# A nanobody against a mycobacterial ANTAR domain protein

The target is a response regulator receiver and ANTAR domain protein from Mycobacteriaceae, and the sequence shown may cover only part of it. The site is largely helical, with hydrophobic side chains bordered by charged ones and a short loop. The binder is a 112-residue nanobody. All structures and effects on binding are computational estimates that have not been tested experimentally.

Target sequence: MIKIDDIQDEVRWPDYCREVATTTPIRSVLSFQLFADHRAMGALNFYAQTADVFDSAAVEAGMVVATHVALAWNLARRDQQFRSALATRDIIGQAKGMFMERFKIDAVQAFEVLKRLSQNSNTPLVDIAQEIVRSEHRGCAGDN

Starting nanobody: EVQLVESGGGLVQAGGSLRLSCVASGITSLGFVSAWYRQPPGNERDWVATIVDDSNNLADSVKGRFTVSRDNAKNTLYLQMNSLEPEDTATYYCWDVQAMIWGQGTLVTVSS

A model of the two together, with the target as the first chain:
Amino acid sequence: MIKIDDIQDEVRWPDYCREVATTTPIRSVLSFQLFADHRAMGALNFYAQTADVFDSAAVEAGMVVATHVALAWNLARRDQQFRSALATRDIIGQAKGMFMERFKIDAVQAFEVLKRLSQNSNTPLVDIAQEIVRSEHRGCAGDN
Amino acid sequence: EVQLVESGGGLVQAGGSLRLSCVASGITSLGFVSAWYRQPPGNERDWVATIVDDSNNLADSVKGRFTVSRDNAKNTLYLQMNSLEPEDTATYYCWDVQAMIWGQGTLVTVSS
Repeated sequence: MIKIDDIQDEVRWPDYCREVATTTPIRSVLSFQLFADHRAMGALNFYAQTADVFDSAAVEAGMVVATHVALAWNLARRDQQFRSALATRDIIGQAKGMFMERFKIDAVQAFEVLKRLSQNSNTPLVDIAQEIVRSEHRGCAGDN
Repeated sequence: EVQLVESGGGLVQAGGSLRLSCVASGITSLGFVSAWYRQPPGNERDWVATIVDDSNNLADSVKGRFTVSRDNAKNTLYLQMNSLEPEDTATYYCWDVQAMIWGQGTLVTVSS
């Protein structure tokens, strides 16, 4: 958490404070870093045109807001990661099923074929699977 | 451009033998998985055999009669067909995991 009671008196960040003082009417700042997986991923900033606006009650309220924003942001990130993982699993399953049918091999063997193709080409498994599914559209029924 | 070209088909009497070839061009080598298929006249394409590295898996109808092999130096997949029967009459196709394309096919006709 960073609190600047008066931008004109702040000495810790002279370039920032000079830029803010010359380009905005901002006089006081309250800033919270937002973390995801122990990495700084953004900030929640509160600004005022009057100096010394952020008292201890304002800091406490701001911390509660920042905590909820960080939690919501982390949940949204995890949801997108989960949906991306589901989409990846689906395309790999389609490619695996195509190999099982094409080569008359079981699911374990089909997955091993996909893994070897990925390893041999240094290409992510999902991209191999997408290429396999796309090749079926080129060759399926279109051969005749 | 990647191509697979099947050859070696023709007319043969029952009990005879043929060796089919599938030559790949436009790629450095065939993949580690390749397969043979056949399409009898008026029917759908059926699986015949798969080769994974040096291991063969064949359809029950051709076990003991057909053999799949590969020559990576020539980018060529082979199907050795022995003891041919009229039921083996079909257009034969290859498919390879590296090439990811069907060939044009080669016609095999087995007369009784």

Numbering is sequential along each chain and follows no antibody scheme. All mutations are in the binder, and target residues are identified as such.

In the starting model, binder Val33, Ala35, Thr50 and Trp95 surround target Phe103. Binder Thr50 and Tyr37 hydrogen-bond to the target backbone at Phe103 and Arg102, respectively. Phe32 of CDR1 lies against target Val113, Arg116 and Leu117, and Asp53 of CDR2 forms a salt bridge with that arginine. In CDR3, Val97 meets target Phe99 and Leu117, while Met100 reaches target Glu131 and Ile132. Framework Trp47 rests on target Lys104, and framework Trp102 on target Arg102. This design is the first running best.

## CDR1 position 32 and the neighbouring loops

Per the model, binding after Ser29Gln/Phe32Leu/Met100Arg moves neither up nor down appreciably. Leu32 keeps target Arg116 and Leu117 but loses target Val113, while Arg100 forms a salt bridge with target Glu131 and stays against target Ile132. Position 29 makes no lasting contact in either form. The new charge pair may offset the lost packing, or both may matter little. The starting design is retained.

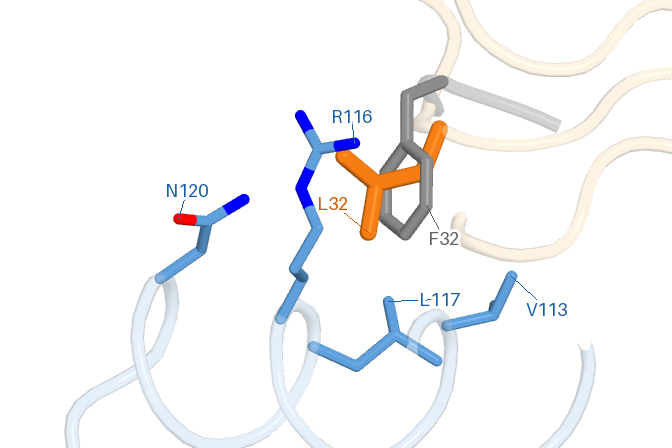
Phe32Leu beside target Val113, Arg116 and Leu117, with the old side chain in gray, the new one in orange and target residues in blue. These views use one predicted model apiece and draw its polar contacts as dashes; only those that persist from model to model count as bonds in the text.

For Ser29Tyr/Phe32Trp, predicted binding is lower than for the running best. The mutant cannot be placed reliably, so the fate of the contacts with target Val113, Arg116 and Leu117 is unknown. Both mutations add aromatic bulk to CDR1, and neither can be blamed alone.

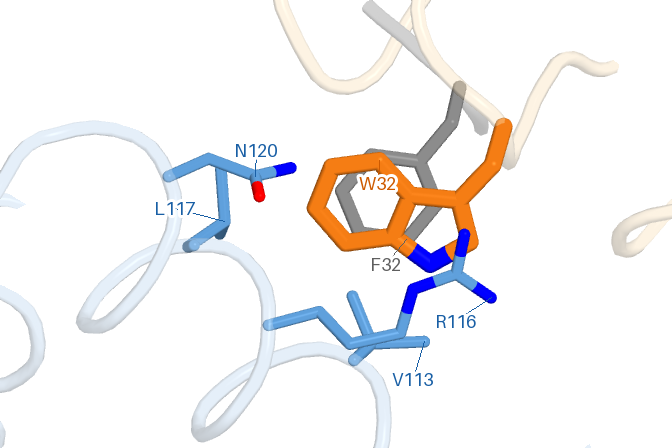
Phe32Trp with target Val113, Arg116, Leu117 and Asn120.

The Phe32Leu/Met100Arg mutant is judged about equivalent to the running best in modelled binding and is not adopted. Leu32 again gives up target Val113, and Arg100 again pairs with target Glu131, this time without reaching target Ile132. The similar result with and without Ser29Gln suggests that the glutamine contributes little.

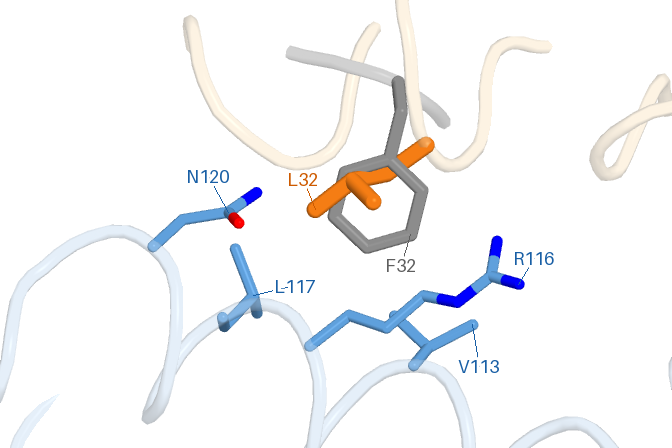
Phe32Leu with target Val113, Arg116, Leu117 and Asn120.

For Phe32Met/Thr50Leu, the computed strength of binding shrinks sharply, and no dependable binding mode emerges. Methionine replaces a rigid ring with a flexible chain. Leucine lacks the hydroxyl with which Thr50 can hydrogen-bond to the backbone of target Phe103, a plausible but unisolated cause of the loss.

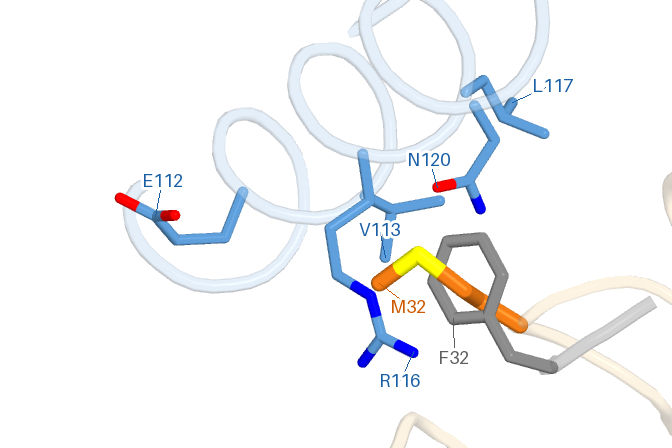
Phe32Met, superimposed on the earlier design's pose, near target Val113, Arg116 and Leu117.

Predicted affinity following Phe32Ile/Thr50Phe turns out far lower, with the nanobody's position uncertain. Isoleucine removes the ring that lay along target Val113, Arg116 and Leu117. Phenylalanine at 50 removes the hydroxyl and may be too large to sit beside target Phe103.

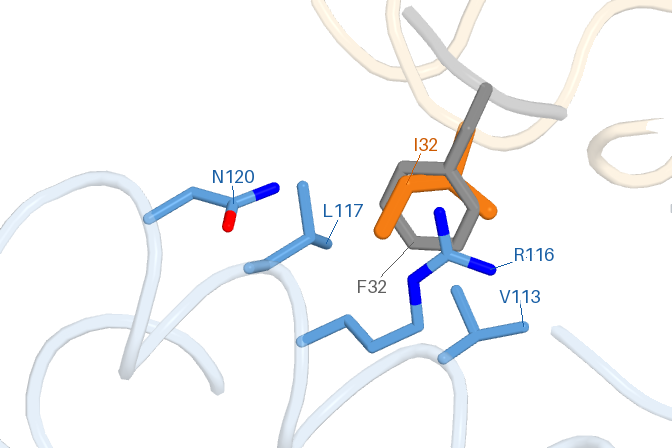
Phe32Ile, superimposed on the earlier design's pose, near target Val113, Arg116 and Leu117.

## CDR2 position 53 and target Arg116

With Phe32Leu/Asp53Pro, the nanobody is expected to be a much looser binder than the running best. Its contacts cannot be assigned, but Leu32 was tolerated alongside Arg100, so suspicion falls on Pro53. Proline cannot form the salt bridge to target Arg116 and may also distort CDR2.

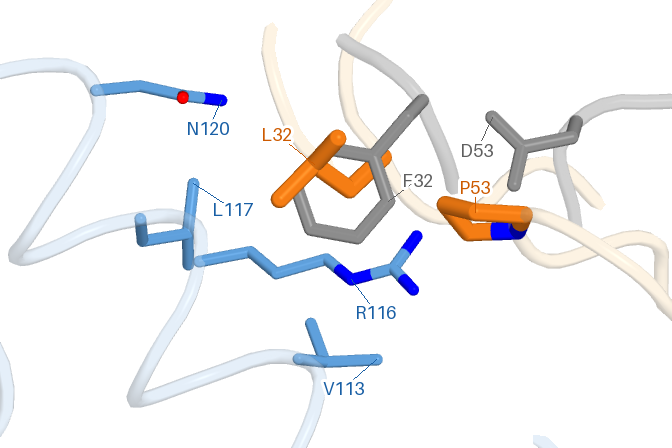
Phe32Leu/Asp53Pro with target Val113, Arg116, Leu117 and Asn120.

Modelled binding after Asp53Tyr/Met100Ile moves downward, and the geometry of the complex is unresolved. Tyrosine removes the charge that paired with target Arg116, while isoleucine shortens and branches the side chain that reached target Glu131 and Ile132. Either could contribute. The starting design remains the running best.

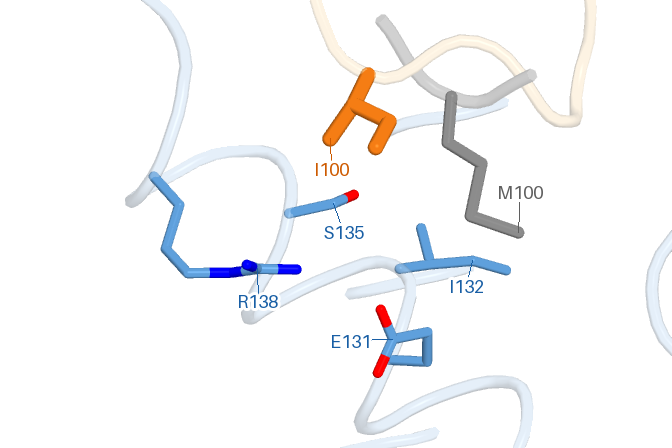
Met100Ile with target Glu131, Ile132, Ser135 and Arg138.

## The patch around target Phe103

For Val33Leu/Trp95Val, predicted binding is higher, and this mutant becomes the running best. Leu33 keeps target Phe103 and Val113, while the smaller Val95 keeps target Arg102 and Phe103 but releases target Phe99. Met100 leaves target Ile132 to settle against target Phe99 and Arg102, and its backbone hydrogen-bonds to that arginine. Removing the bulky tryptophan may make room for methionine, although the two mutations are not tested separately.

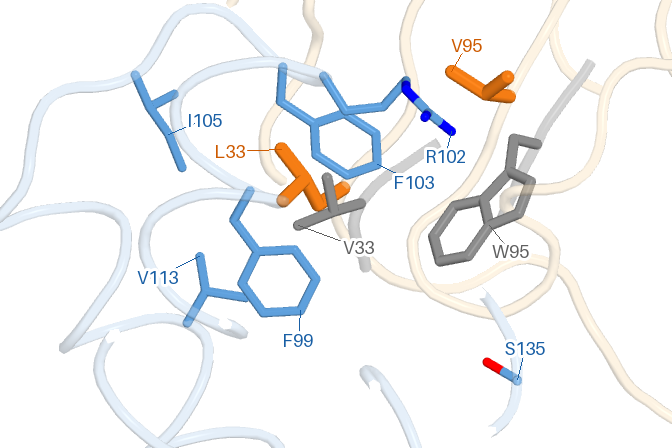
Val33Leu/Trp95Val with target Phe99, Arg102, Phe103 and Val113.

Against this new running best, Ser34Tyr/Met100Arg is judged far worse in computed binding and yields no trustworthy placement. Ser34 only grazed target Phe103, and tyrosine may not fit there. Arginine was tolerated at 100 when that position faced target Glu131. Here it replaces a methionine lying among target Phe99, Arg102 and Phe103, where positive charge is probably less welcome.

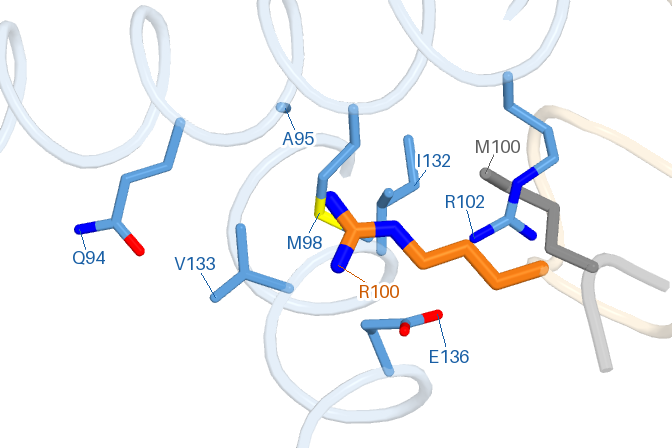
Met100Arg, superimposed on the earlier design's pose, near target Met98, Arg102, Ile132 and Glu136.

For Phe32Tyr/Asp53Glu/Val97Leu, the predicted strength of binding shrinks greatly. The mutations look conservative: a hydroxyl on the ring beside target Val113, a longer acid opposite target Arg116, and a larger aliphatic group at target Phe99 and Leu117. Together they may upset a close fit, but the model is too uncertain to show how.

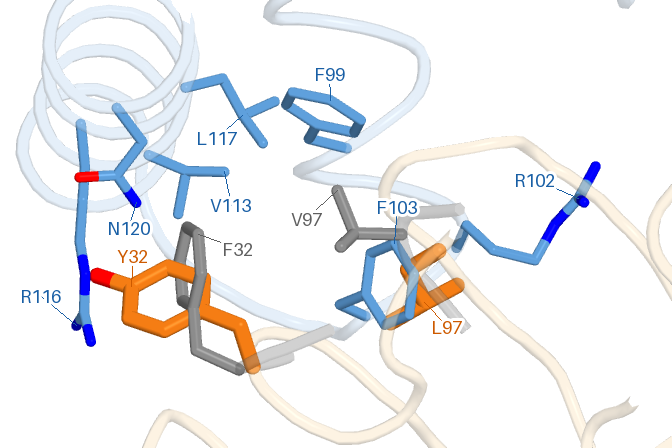
Phe32Tyr/Val97Leu, superimposed on the earlier design's pose, near target Phe99, Phe103, Arg116 and Leu117.

Computed affinity following Ser34Asp/Asp96Ile turns out far lower, again without a settled arrangement. Both original residues only brush target Phe103, so their direct contacts explain little. Adding one charge and removing another may instead disturb the nanobody's own loops.

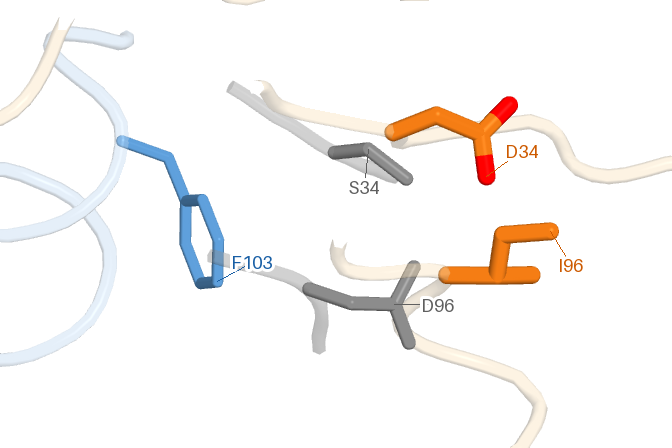
Ser34Asp/Asp96Ile with target Phe103.

## CDR1 and the interface rim

With Phe32Trp/Val52Leu/Ile101Asn, the nanobody is predicted to bind more tightly than the running best, and all three mutations are carried forward. Trp32 presents a broader ring to the same target residues, Val113, Arg116 and Leu117. Leu52 gains a marginal contact with target Gln109, while position 101 still has no steady partner. Credit cannot be divided, but tryptophan is evidently acceptable at 32. The earlier loss with Ser29Tyr/Phe32Trp may therefore reflect Tyr29 or the different background.

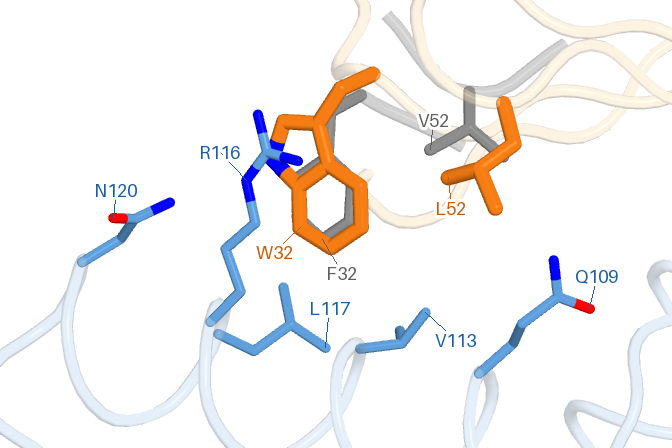
Phe32Trp/Val52Leu with target Gln109, Val113, Arg116 and Leu117.

Per the model, binding after Ser29Tyr/Met100Gly moves steeply downward, and the nanobody has no well-defined position. Glycine removes the side chain that met target Phe99, Arg102 and Phe103, and may loosen the backbone that bonded to the arginine. Ser29 had no lasting contact, but tyrosine there has now accompanied two losses and may share responsibility.

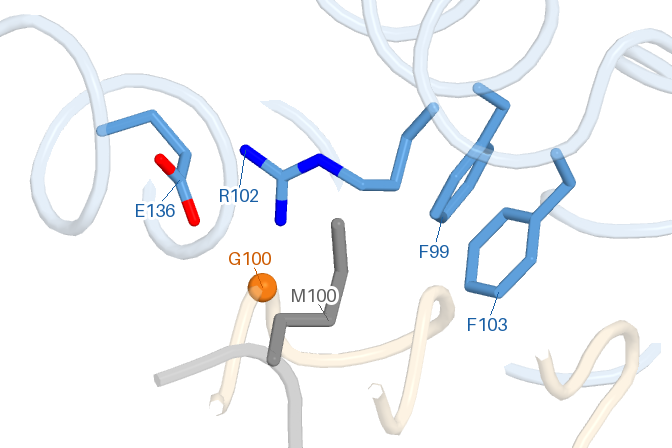
Met100Gly, superimposed on the earlier design's pose, near target Phe99, Arg102 and Phe103.

For Gly31Leu/Asn56Thr, expected binding is higher, making this mutant the running best. Neither position steadily touches the target before or after, although Val97 gains contact with target Phe103. A change in loop conformation is possible, but direct contacts at the mutated positions do not explain the gain.

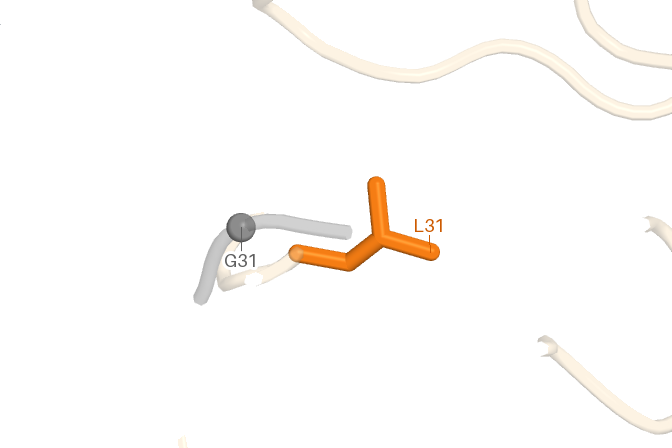
Gly31Leu, with no target residue close enough to be drawn.

## Side chains facing target Phe103 and Val113

The Leu33Phe/Leu52Met/Asp96Tyr mutant is judged far worse than the running best in predicted binding. Phe33 adds target Ile105 to its contacts, Met52 spreads over target Gln109, Glu112 and Val113, and position 96 still only skims target Phe103. Elsewhere, Val95 gains contact with target Phe103 and Met100 with target Ser135. However, Met100 loses target Phe99 and its hydrogen bond to target Arg102, and binder Trp102 also leaves that arginine. The added packing appears not to compensate for these losses.

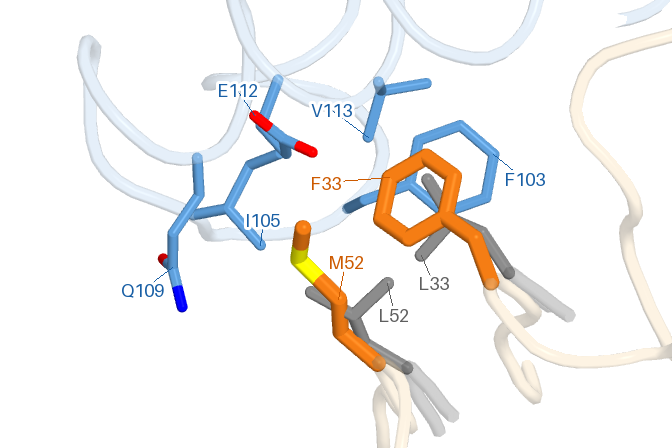
Leu33Phe/Leu52Met with target Phe103, Ile105, Gln109, Glu112 and Val113.

For Leu33Ile/Val97Ile, the modelled strength of binding shrinks. Ile33 keeps target Phe103 but loses target Val113, whereas Ile97 retains target Phe99, Phe103 and Leu117. Once more, Met100 parts from target Phe99 and binder Trp102 from target Arg102. Small changes in shape thus seem able to unsettle neighbouring contacts.

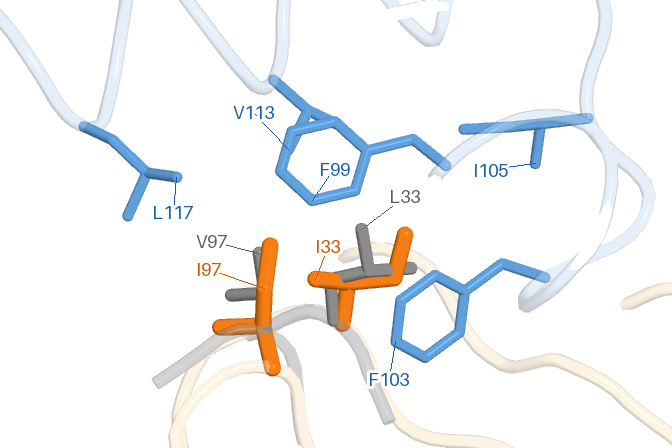
Leu33Ile/Val97Ile with target Phe99, Phe103, Val113 and Leu117.

## CDR2 position 50 and the target backbone

Predicted affinity following Ser34Gly/Thr50Gly/Leu52Tyr turns out far lower, with no reliable structure for the complex. Gly50 can supply neither the side-chain hydrogen bond nor the packing that threonine offered target Phe103. Positions 34 and 52 made only glancing contacts, though flexibility at one or bulk at the other could also contribute.

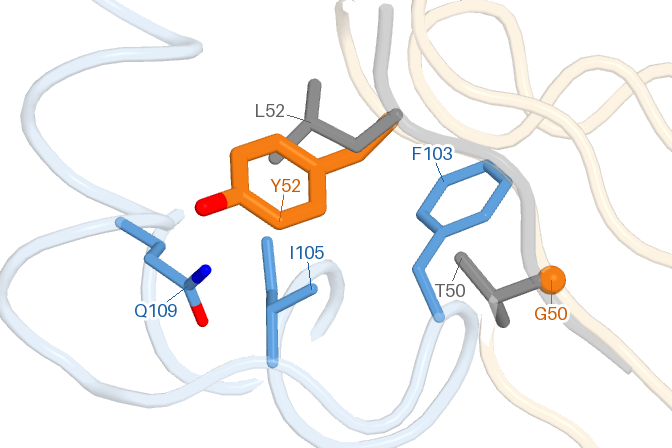
Thr50Gly/Leu52Tyr, superimposed on the earlier design's pose, near target Phe103, Ile105 and Gln109.

With Thr50Arg/Val97Leu, the nanobody is computed to bind much more loosely than the running best, and its orientation is uncertain. Long, charged arginine is unlikely to reproduce threonine's close approach to the backbone of target Phe103. Leu97, also present in an earlier large loss, may crowd target Phe99, Phe103 and Leu117.

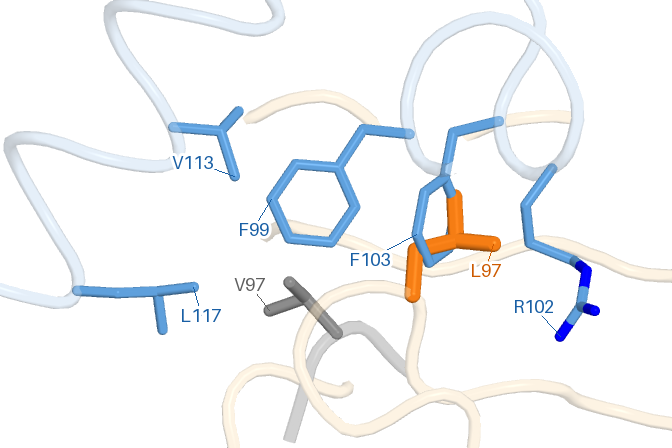
Val97Leu, superimposed on the earlier design's pose, near target Phe99, Phe103 and Leu117.

## The interface as a whole

The best design overall carries Gly31Leu/Phe32Trp/Val33Leu/Val52Leu/Asn56Thr/Trp95Val/Ile101Asn. Its predicted binding is far better than that of the starting nanobody, and its interface is modelled with moderate confidence.

Final nanobody: EVQLVESGGGLVQAGGSLRLSCVASGITSLLWLSAWYRQPPGNERDWVATILDDSTNLADSVKGRFTVSRDNAKNTLYLQMNSLEPEDTATYYCVDVQAMNWGQGTLVTVSS

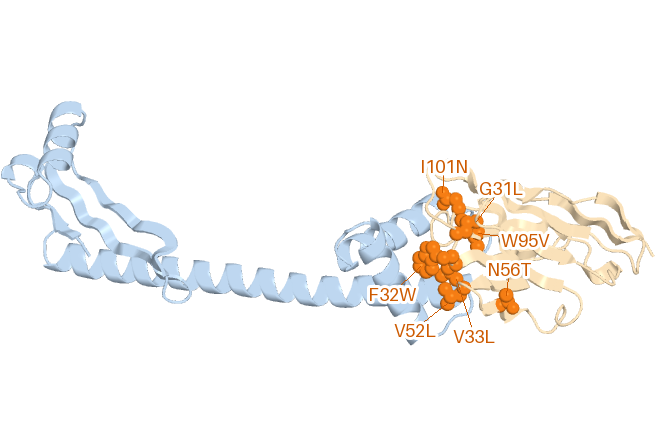
The final complex, with the target in pale blue, the binder in pale orange and side chains that differ from the start as orange spheres.

The predictions favor a closely fitted hydrophobic surface over target Phe99, Phe103, Val113 and Leu117. The binder supplies it with tryptophan at 32, leucine at 33, alanine at 35, compact valines at 95 and 97, and a flexible methionine at 100. Polar contacts complete the fit: Thr50 and Tyr37 bond to the target backbone, Asp53 pairs with target Arg116, and the Met100 backbone bonds to target Arg102. Framework Trp47 and Trp102 flank the site, although they, like Ala35 and Tyr37, are never varied.

Because every mutant combines mutations, preferences at single positions remain inferences. The predictions disfavor replacing Thr50, Asp53 or the marginally contacting Ser34 and Asp96, enlarging Val97, and placing tyrosine at 29 or phenylalanine or isoleucine at 33. Once Met100 lies against target Phe99 and Arg102, they favor preserving that arrangement over adding bulk for extra contacts elsewhere.